# Mutating a nanobody against Lygus hesperus UPF0551 protein C8orf38

The target was the mitochondrial UPF0551 protein C8orf38 from Lygus hesperus, possibly a single domain of it.

Target sequence: MILLRNFHLVPSRTCRSFSARSSPSPADYCINLVKQYDYENFLCTLLLPGNLRRAAFCIRAFNIEVSLIGDKITEENIGLMRYKWWNEALGGIYNEKSALKHPVVLELNKVIKEHKLLKRQFTRLITARSNSIPKTGFKTMTDMEAYAEESTSPVYYLILQAAGTNVLNVPTYL

Starting nanobody, numbered sequentially rather than by an antibody scheme: EVQLVESGGGLVQAGGSLRLSCVASGINIGLNGMAWYRQPPGNERDWVATIFELWTDYADSVKGRFTVSRDNAKNTLYLQMNSLEPEDTATYYCWDSFGNIWGQGTLVTVSS

In silico complex, binder last:
């Protein structure tokens, strides 16, 4: 805890300017998203060293944004258009066009450039969800296993790549 | 079908304030990224402000003077413009980033 939370403070701090309330930075937005929707991985990610921690929060925030499309958008055609939007946002980053003004996209632009992350891994995360749009469940165990692999392993590979490790054919041990 | 309709433009003196509205239909602006752009006379369209959920960002030229917001119950995007300067004179457009849909624009003229 932060002893400031127990502090009875106060009218004197209300004299400070609160007019400078702005949105969090793209990096902080990513941290808050992971904290809100994936608290266990938020805690695990805090244990990573500095630049890797920032990259990991960004990668996990991207995965959360893509995974939430199915939860927030009930019409299939609208969901498919949102997945297309994310693919276009990635394309803009990798083709060095102007980045879309979205906090996760802005952060991805920095993290991808710094760590030279593979586009394919982000695309796999999107495709896994767009292919599962018929929400009737999985027809076979093989289909369910493919979804689990494609919705999980690319996050792991991206984080390892940001750590500078050769991630080719590394099996998931998470 | 997505439609965006801007309003609230007009003539205002330098130092004045103006509030633009963009009423959306066919989309839920609470789920979309929305933005304001402006096109000064004879110039290209410039980015002004963006809002995704509660996250906002602004062009350097308008930071501290302009505030983007929305009312999800009215499906309406707002741009509060304060301390207006003659260089703010432009047609202001609402944009839906998800569908790449533009409104028809509302003219703001700032007199010196």
């Amino acid at each position: 805890m932060i002893l400031l939370r127990n502090f009875h403070l106060v009218p004197s701090r209300t004299c400070r300017s609160f007019s400078a309330r702005s949105s969090p930075s793209p990096a902080d937005y990513c941290i808050n998203l992971v904290k809100q929707y994936d608290y266990e991985n938020f805690l695990c990610t805090l244990l990573l060293p500095g630049n890797l921690r920032r990259a990991a929060f960004c990668i996990r925030a991207f995965n959360i944004e893509v995974s939430l499309i199915g939860d927030k958008i009930t019409e299939e055609n609208i969901g498919l258009m949102r997945y297309k939007w994310w693919n276009e946002a990635l394309g803009g980053i990798y083709n060095e066009k102007s980045a879309l003004k979205h906090p996760v996209v802005l952060e991805l632009n920095k993290v991808i450039k710094e760590h030279k992350l593979l586009k394919r891994q982000f695309t796999r995360l999107i495709t896994a969800r767009s292919n599962s749009i018929p929400k009737t469940g999985f027809k076979t165990m093989t289909d369910m296993e493919a979804y689990a692999e494609e919705s999980t392993s690319p996050v792991y590979y991206l984080i390892l790549q940001a750590a500078g490790t050769n991630v080719l054919n590394v099996p998931t041990y998470l | 079908e997505v439609q965006l309709v801007e309003s609230g433009g007009g003539l205002v003196q330098a130092g004045g304030s103006l509030r633009l509205s963009c009423v959306a239909s066919g989309i839920n602006i609470g789920l979309n990224g929305m933005a304001w752009y402006r096109q000064p006379p004879g110039n290209e369209r410039d980015w002004v402000a963006t809002i995704f959920e509660l996250w906002t960002d602004y062009a350097d030229s308008v930071k501290g003077r302009f505030t983007v917001s929305r009312d999800n119950a009215k499906n309406t995007l707002y741009l509060q413009m304060n301390s207006l300067e003659p260089e703010d004179t432009a047609t202001y457009y609402c944009w839906d980033s998800f569908g790449n849909i533009w409104g028809q624009g509302t003219l703001v003229t700032v007199s010196s």

Every structure and outcome here was predicted by computer, and nothing was measured in a laboratory.

## W55Q and F98E

In the starting design, the first parent, W55 of CDR2 lay against target S23, P24, Y29, K101, H102, P103 and L106 and hydrogen-bonded to the P24 backbone. F98 of CDR3 rested on target R82 and W85.

The variant ranked far worse and had no reliable pose. Replacing both aromatic rings with polar side chains probably removed too much buried surface.

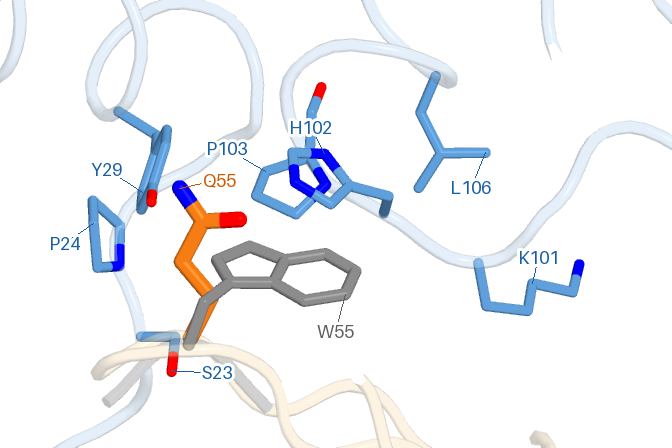
W55Q laid onto the parent's pose near target P24, Y29 and K101 to P103, with the old side chain gray, the new one orange and target residues blue. The close-ups each come from a single predicted structure, whose polar contacts are dashed; only those that persist from model to model count as bonds in the text.

## L31Y and F52M

L31, in CDR1, made a backbone hydrogen bond to target R82, while F52, in CDR2, leaned on target K101 and H102.

This pair ranked far worse, and the nanobody could not be placed with confidence. Methionine is hydrophobic but lacks a flat ring, which may have mattered, though the bulkier tyrosine could also have been responsible.

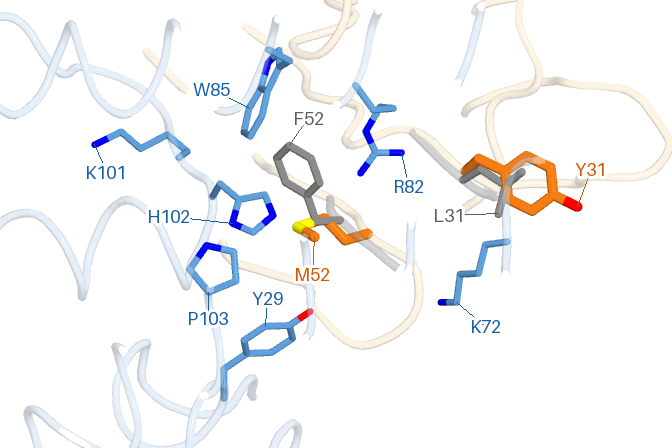
F52M and L31Y with target K72, R82, K101 and H102.

## L31E and F52K

Here charged residues replaced L31, with its backbone bond to target R82, and F52, the partner of target K101 and H102.

A far worse ranking followed, with no dependable pose. Lysine at 52 would put a positive charge beside target K101, a plausible but unproven cause.

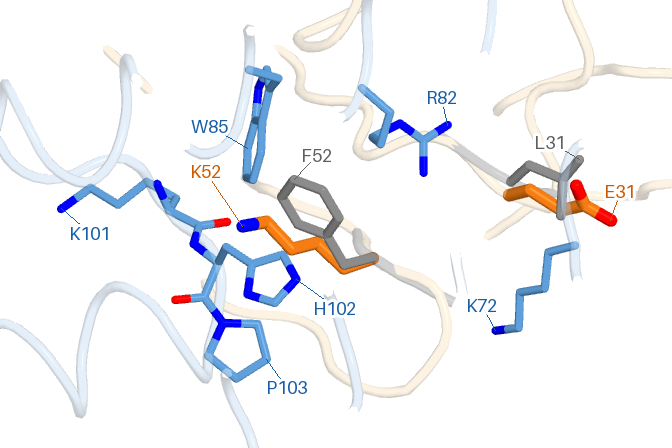
F52K and L31E overlaid on the parent's pose near target R82, K101 and H102.

## F52D and F98L

These mutations removed the phenylalanine against target K101 and H102 and the one against target R82 and W85.

The variant ranked far worse and found no convincing placement. Aspartate might seem a good partner for a lysine, but F52 had offered a nonpolar face, which a small charged group cannot supply. Either lost ring could explain the result.

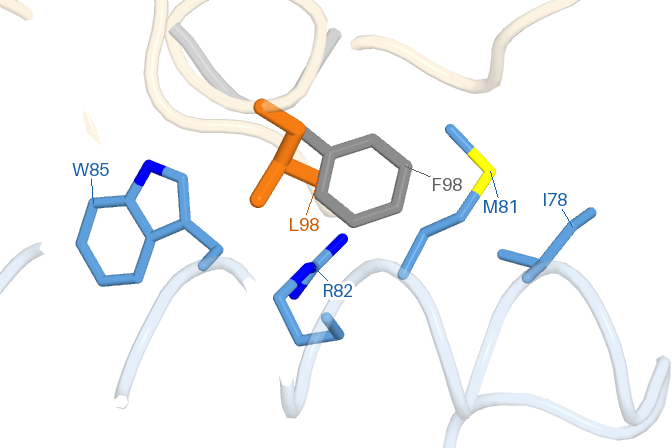
F98L on the parent's pose, with target M81, R82 and W85.

## L31Q and T56Q

The binder's L31 bonded to target R82 through its backbone. T56, in CDR2, hydrogen-bonded to target S23 through both backbone and side chain.

The double glutamine variant ranked worse. Both backbone bonds survived and Q31 added a bond to the target K72 backbone, but the side-chain bond to S23 disappeared. An added hydrogen bond evidently did not guarantee a gain, perhaps because long, flexible side chains are costly to hold still.

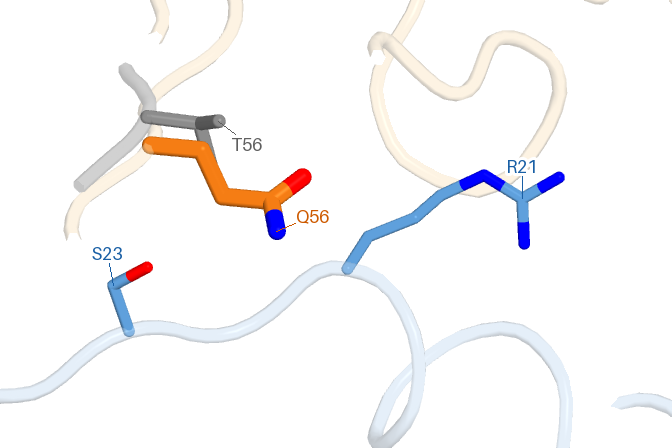
T56Q beside target R21 and S23.

## S97I and F98I

In CDR3, the backbone of S97 hydrogen-bonded to target W85, and F98 covered target R82 and W85.

With isoleucine at both positions, the design ranked far worse and its pose was uncertain. Side chains that branch next to the backbone may have distorted this short loop, and neither offered a ring to W85.

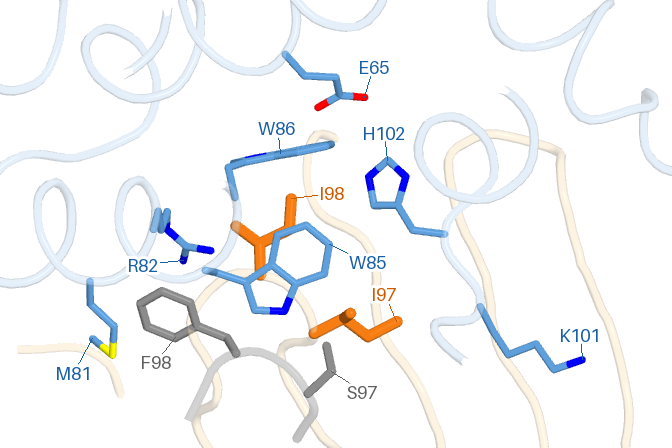
F98I and S97I near target M81, R82, W85 and H102.

## T56S and F98L

Serine replaced T56, the hydrogen-bond partner of target S23, and leucine replaced F98 over target R82 and W85.

These conservative-looking mutations ranked far worse, leaving no trustworthy pose. Serine keeps the hydroxyl, so suspicion fell mainly on F98L, which trades away a flat face suited to arginine and tryptophan.

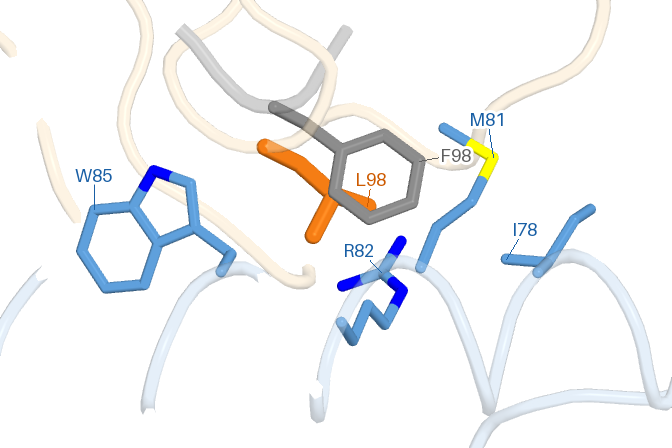
F98L with target I78, M81, R82 and W85.

## L54F and S97G

L54, in CDR2, only grazed target S23, whereas S97 held a backbone bond to target W85.

The ranking was far worse, and no pose was credible. The old contacts do not explain this, since glycine can make the same backbone bond. It may have loosened CDR3, or phenylalanine may have shifted CDR2.

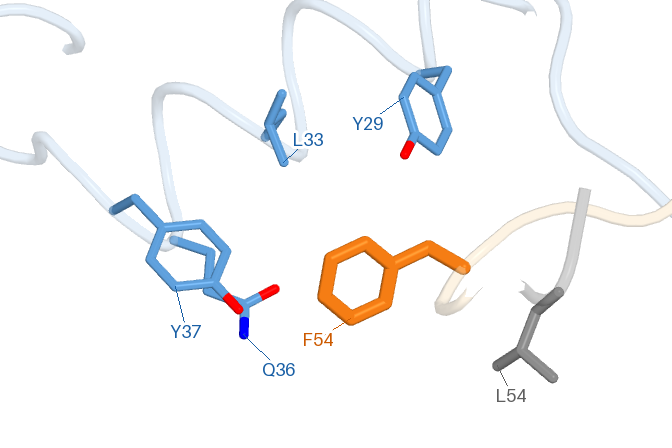
L54F near target Y29, L33, Q36 and Y37.

## L54V and W55Y

Both mutations made CDR2 side chains smaller. L54 hardly reached target S23, while W55 spread from target S23, P24 and Y29 across to K101, H102, P103 and L106.

The variant ranked far better and became the parent. V54 settled on target P24, Y55 sat among target P26, Y29 and P103, and the binder's F98 gained contact with target H102. The tryptophan's hydrogen bond was gone, as was the T56 side-chain bond to S23.

Aromatic rings stack well on prolines, so tyrosine may have fitted this patch more neatly despite touching less of the target. Valine may have shared the credit.

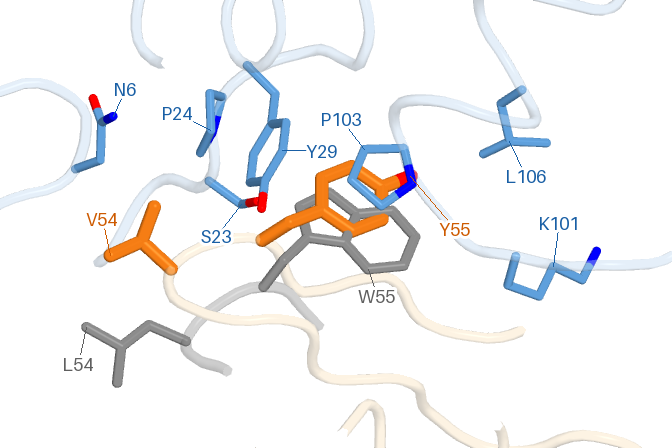
W55Y and L54V with target P24, Y29 and P103.

## Y55T and F98Y

In the new parent, Y55 contacted target P26, Y29 and P103, and F98 contacted target R82, W85 and H102.

This variant ranked far worse, without a reliable pose. Threonine was probably too short to fill the tyrosine's place. Because both changed together, the effect of a hydroxyl at 98 remained unknown.

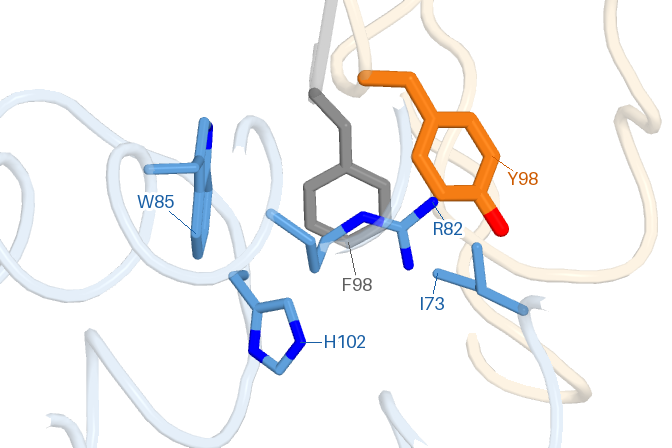
F98Y superimposed on the parent's pose near target R82, W85 and H102.

## L31F and Y55V

The binder's L31 now touched target K72 as well as bonding to R82, and Y55 occupied the target's P26, Y29 and P103 patch.

The pair ranked far worse and could not be positioned confidently. Valine likely left that patch underfilled, and a new ring in CDR1 did not compensate.

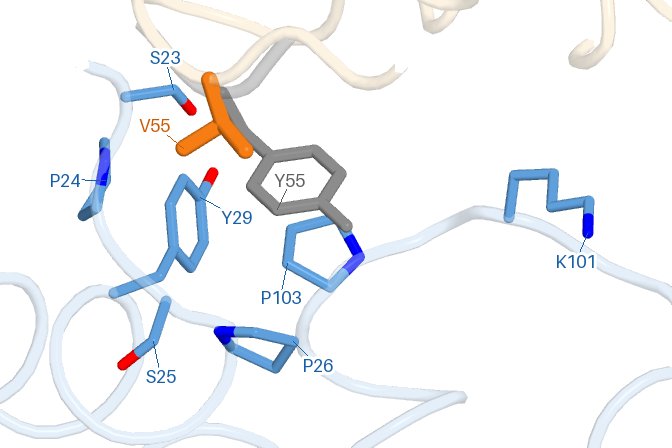
Y55V placed on the parent's pose beside target P26, Y29 and P103.

## Y55L and T56D

Leucine took the place of Y55 against target P26, Y29 and P103. Aspartate replaced T56, which had only its backbone bond to target S23.

The result ranked far worse, with the pose unresolved. Hydrophobicity alone seemed insufficient at 55, although the new neighboring charge could have contributed.

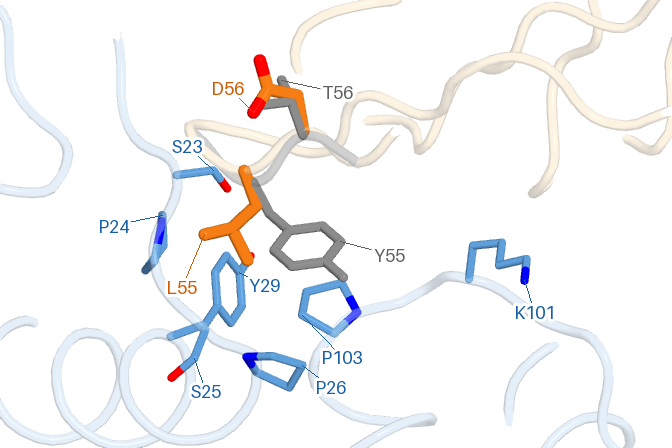
Y55L and T56D laid onto the parent's pose with target S23, P26, Y29 and P103.

## F52L and Y55H

F52 lay along target K101, H102 and P103, and Y55 met P103 along with P26 and Y29.

The variant fell far below the parent in rank and lacked a dependable pose. Leucine has no ring and histidine's is smaller and more polar, so both may have weakened the predicted packing around P103.

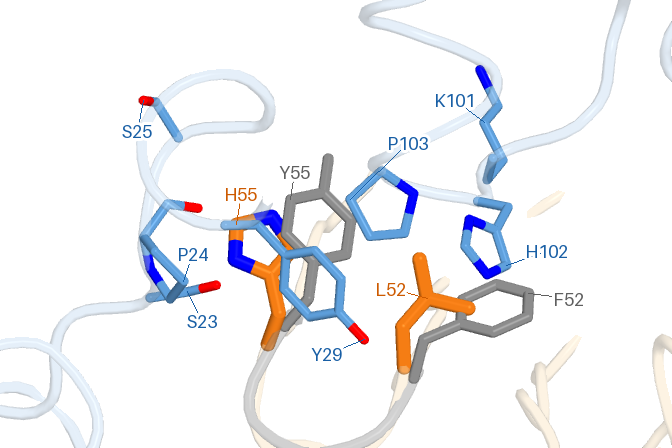
F52L and Y55H overlaid on the parent's pose near target Y29, H102 and P103.

## F52Y and V54D

These mutations added a hydroxyl to F52, against target K101, H102 and P103, and put a charge in place of V54, against target P24.

The variant ranked better and took over as parent. Y52 and D54 touched the same residues as their predecessors, so the contacts do not explain the gain. Unlike the earlier replacements at 52, tyrosine preserved the ring, which probably kept the packing intact.

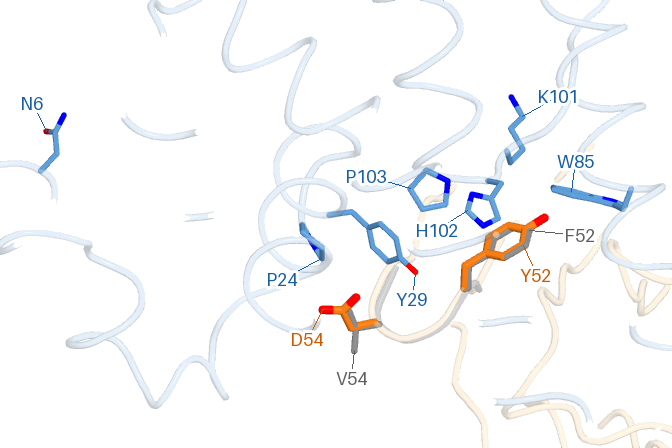
F52Y and V54D with target P24, K101, H102 and P103.

## N32V and F98L

The binder's N32, in CDR1, hydrogen-bonded to target R82, and F98 nestled against target R82, W85 and H102.

The variant ranked far worse, and its pose shifted. V32 moved onto target W85, and L98 onto target M81, K84, W85 and E88. The binder's L31 met target I78 but lost its bond to R82, T50 reached target L100, and Y52 gained W85 while leaving K101 and P103.

Both mutations removed a partner of R82, suggesting that this arginine helped fix the nanobody's orientation.

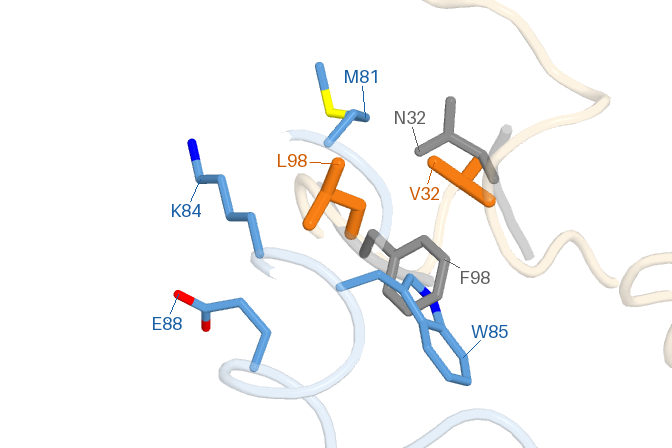
F98L and N32V with target M81, K84, W85 and E88, the old binder laid onto the new pose.

## S97K and F98S

S97 supplied a backbone bond to target W85, and F98 bridged target R82, W85 and H102.

The ranking was far worse, and no convincing pose emerged. Serine removed the ring, while lysine brought positive charge toward a surface already carrying R82 and K101. Either could have been unfavorable.

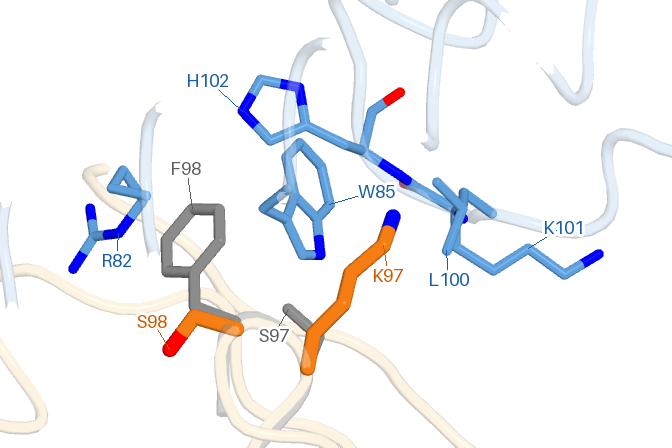
F98S and S97K on the parent's pose near target R82, W85, K101 and H102.

## G33L and G99N

The binder's G33, in CDR1, had no consistent target contact, and G99, in CDR3, just brushed target M81.

This variant ranked better and became the parent. The binder's L33 fitted against target W85 and H102, and N99 against target M81. Y52 left target K101, gaining contact with Y29 and E65 and a hydrogen bond to E65.

The new side chains probably filled space the glycines had left empty, though their contributions were not separated.

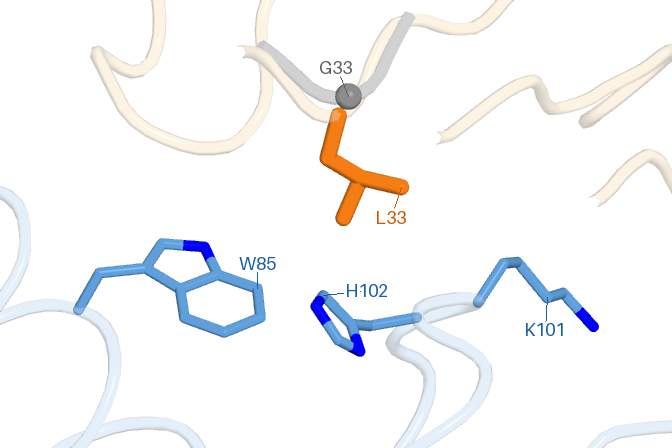
G33L beside target W85, K101 and H102.

## D54W and N99L

More hydrophobic residues replaced the binder's D54, which touched target P24, and N99, which touched target M81.

The variant ranked about the same, so the parent was kept. W54 extended over the target's P24, Y29, N32, L33 and Q36, and L99 reached target I78 as well as M81. The extra contact brought no evident gain, suggesting that these positions were peripheral, unless opposing effects cancelled.

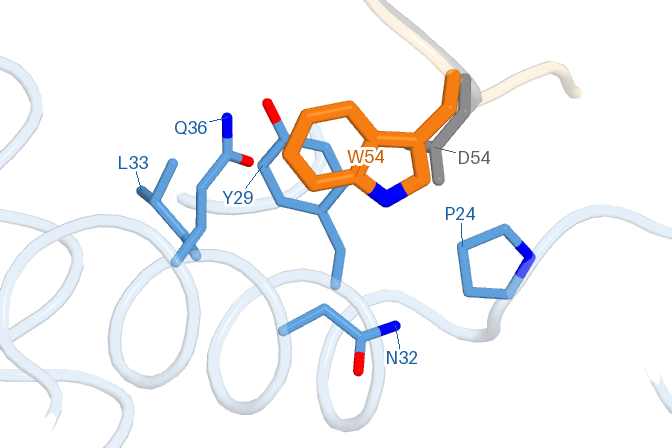
D54W with target P24, Y29, N32, L33 and Q36.

## The final design

The best design carried G33L, F52Y, L54D, W55Y and G99N. It ranked far better than the start, and its interface was predicted with confidence.

Final sequence: EVQLVESGGGLVQAGGSLRLSCVASGINIGLNLMAWYRQPPGNERDWVATIYEDYTDYADSVKGRFTVSRDNAKNTLYLQMNSLEPEDTATYYCWDSFNNIWGQGTLVTVSS

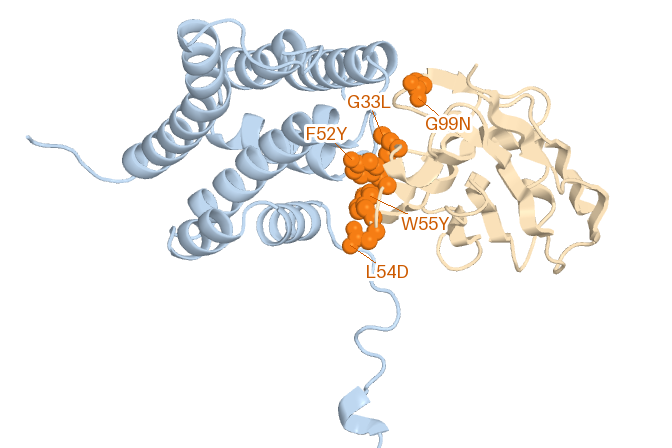
The whole final complex, with the target pale blue, the binder pale orange and side chains that differ from the start as orange spheres.

## What this target wants from a binder

The predictions favored aromatic rings at binder positions 52, 55 and 98. Tyrosine at 55 suited target P26, Y29 and P103. Tyrosine at 52 lay against target Y29, H102 and P103, with a hydrogen bond to E65. Phenylalanine at 98 covered target R82, W85 and H102, and the binder's L33 added nonpolar contact with W85 and H102.

Around this core, the favored design kept a salt bridge from binder E53 to target K72, and hydrogen bonds from binder N32 to target R82, S97 to W85, and the T56 backbone to S23. Framework W47 and CDR2 T50 rested on target K101. Positions 54 and 99 appeared more tolerant, accepting polar or hydrophobic side chains.

The predictions argued against aliphatic, small polar or charged replacements for the three rings, and against removing the partners of target R82. No variant that changed 31, 56 or 97 improved on its parent, and added contacts did not by themselves earn a better rank. Because every variant paired two mutations, these preferences remain inferences from recurring patterns.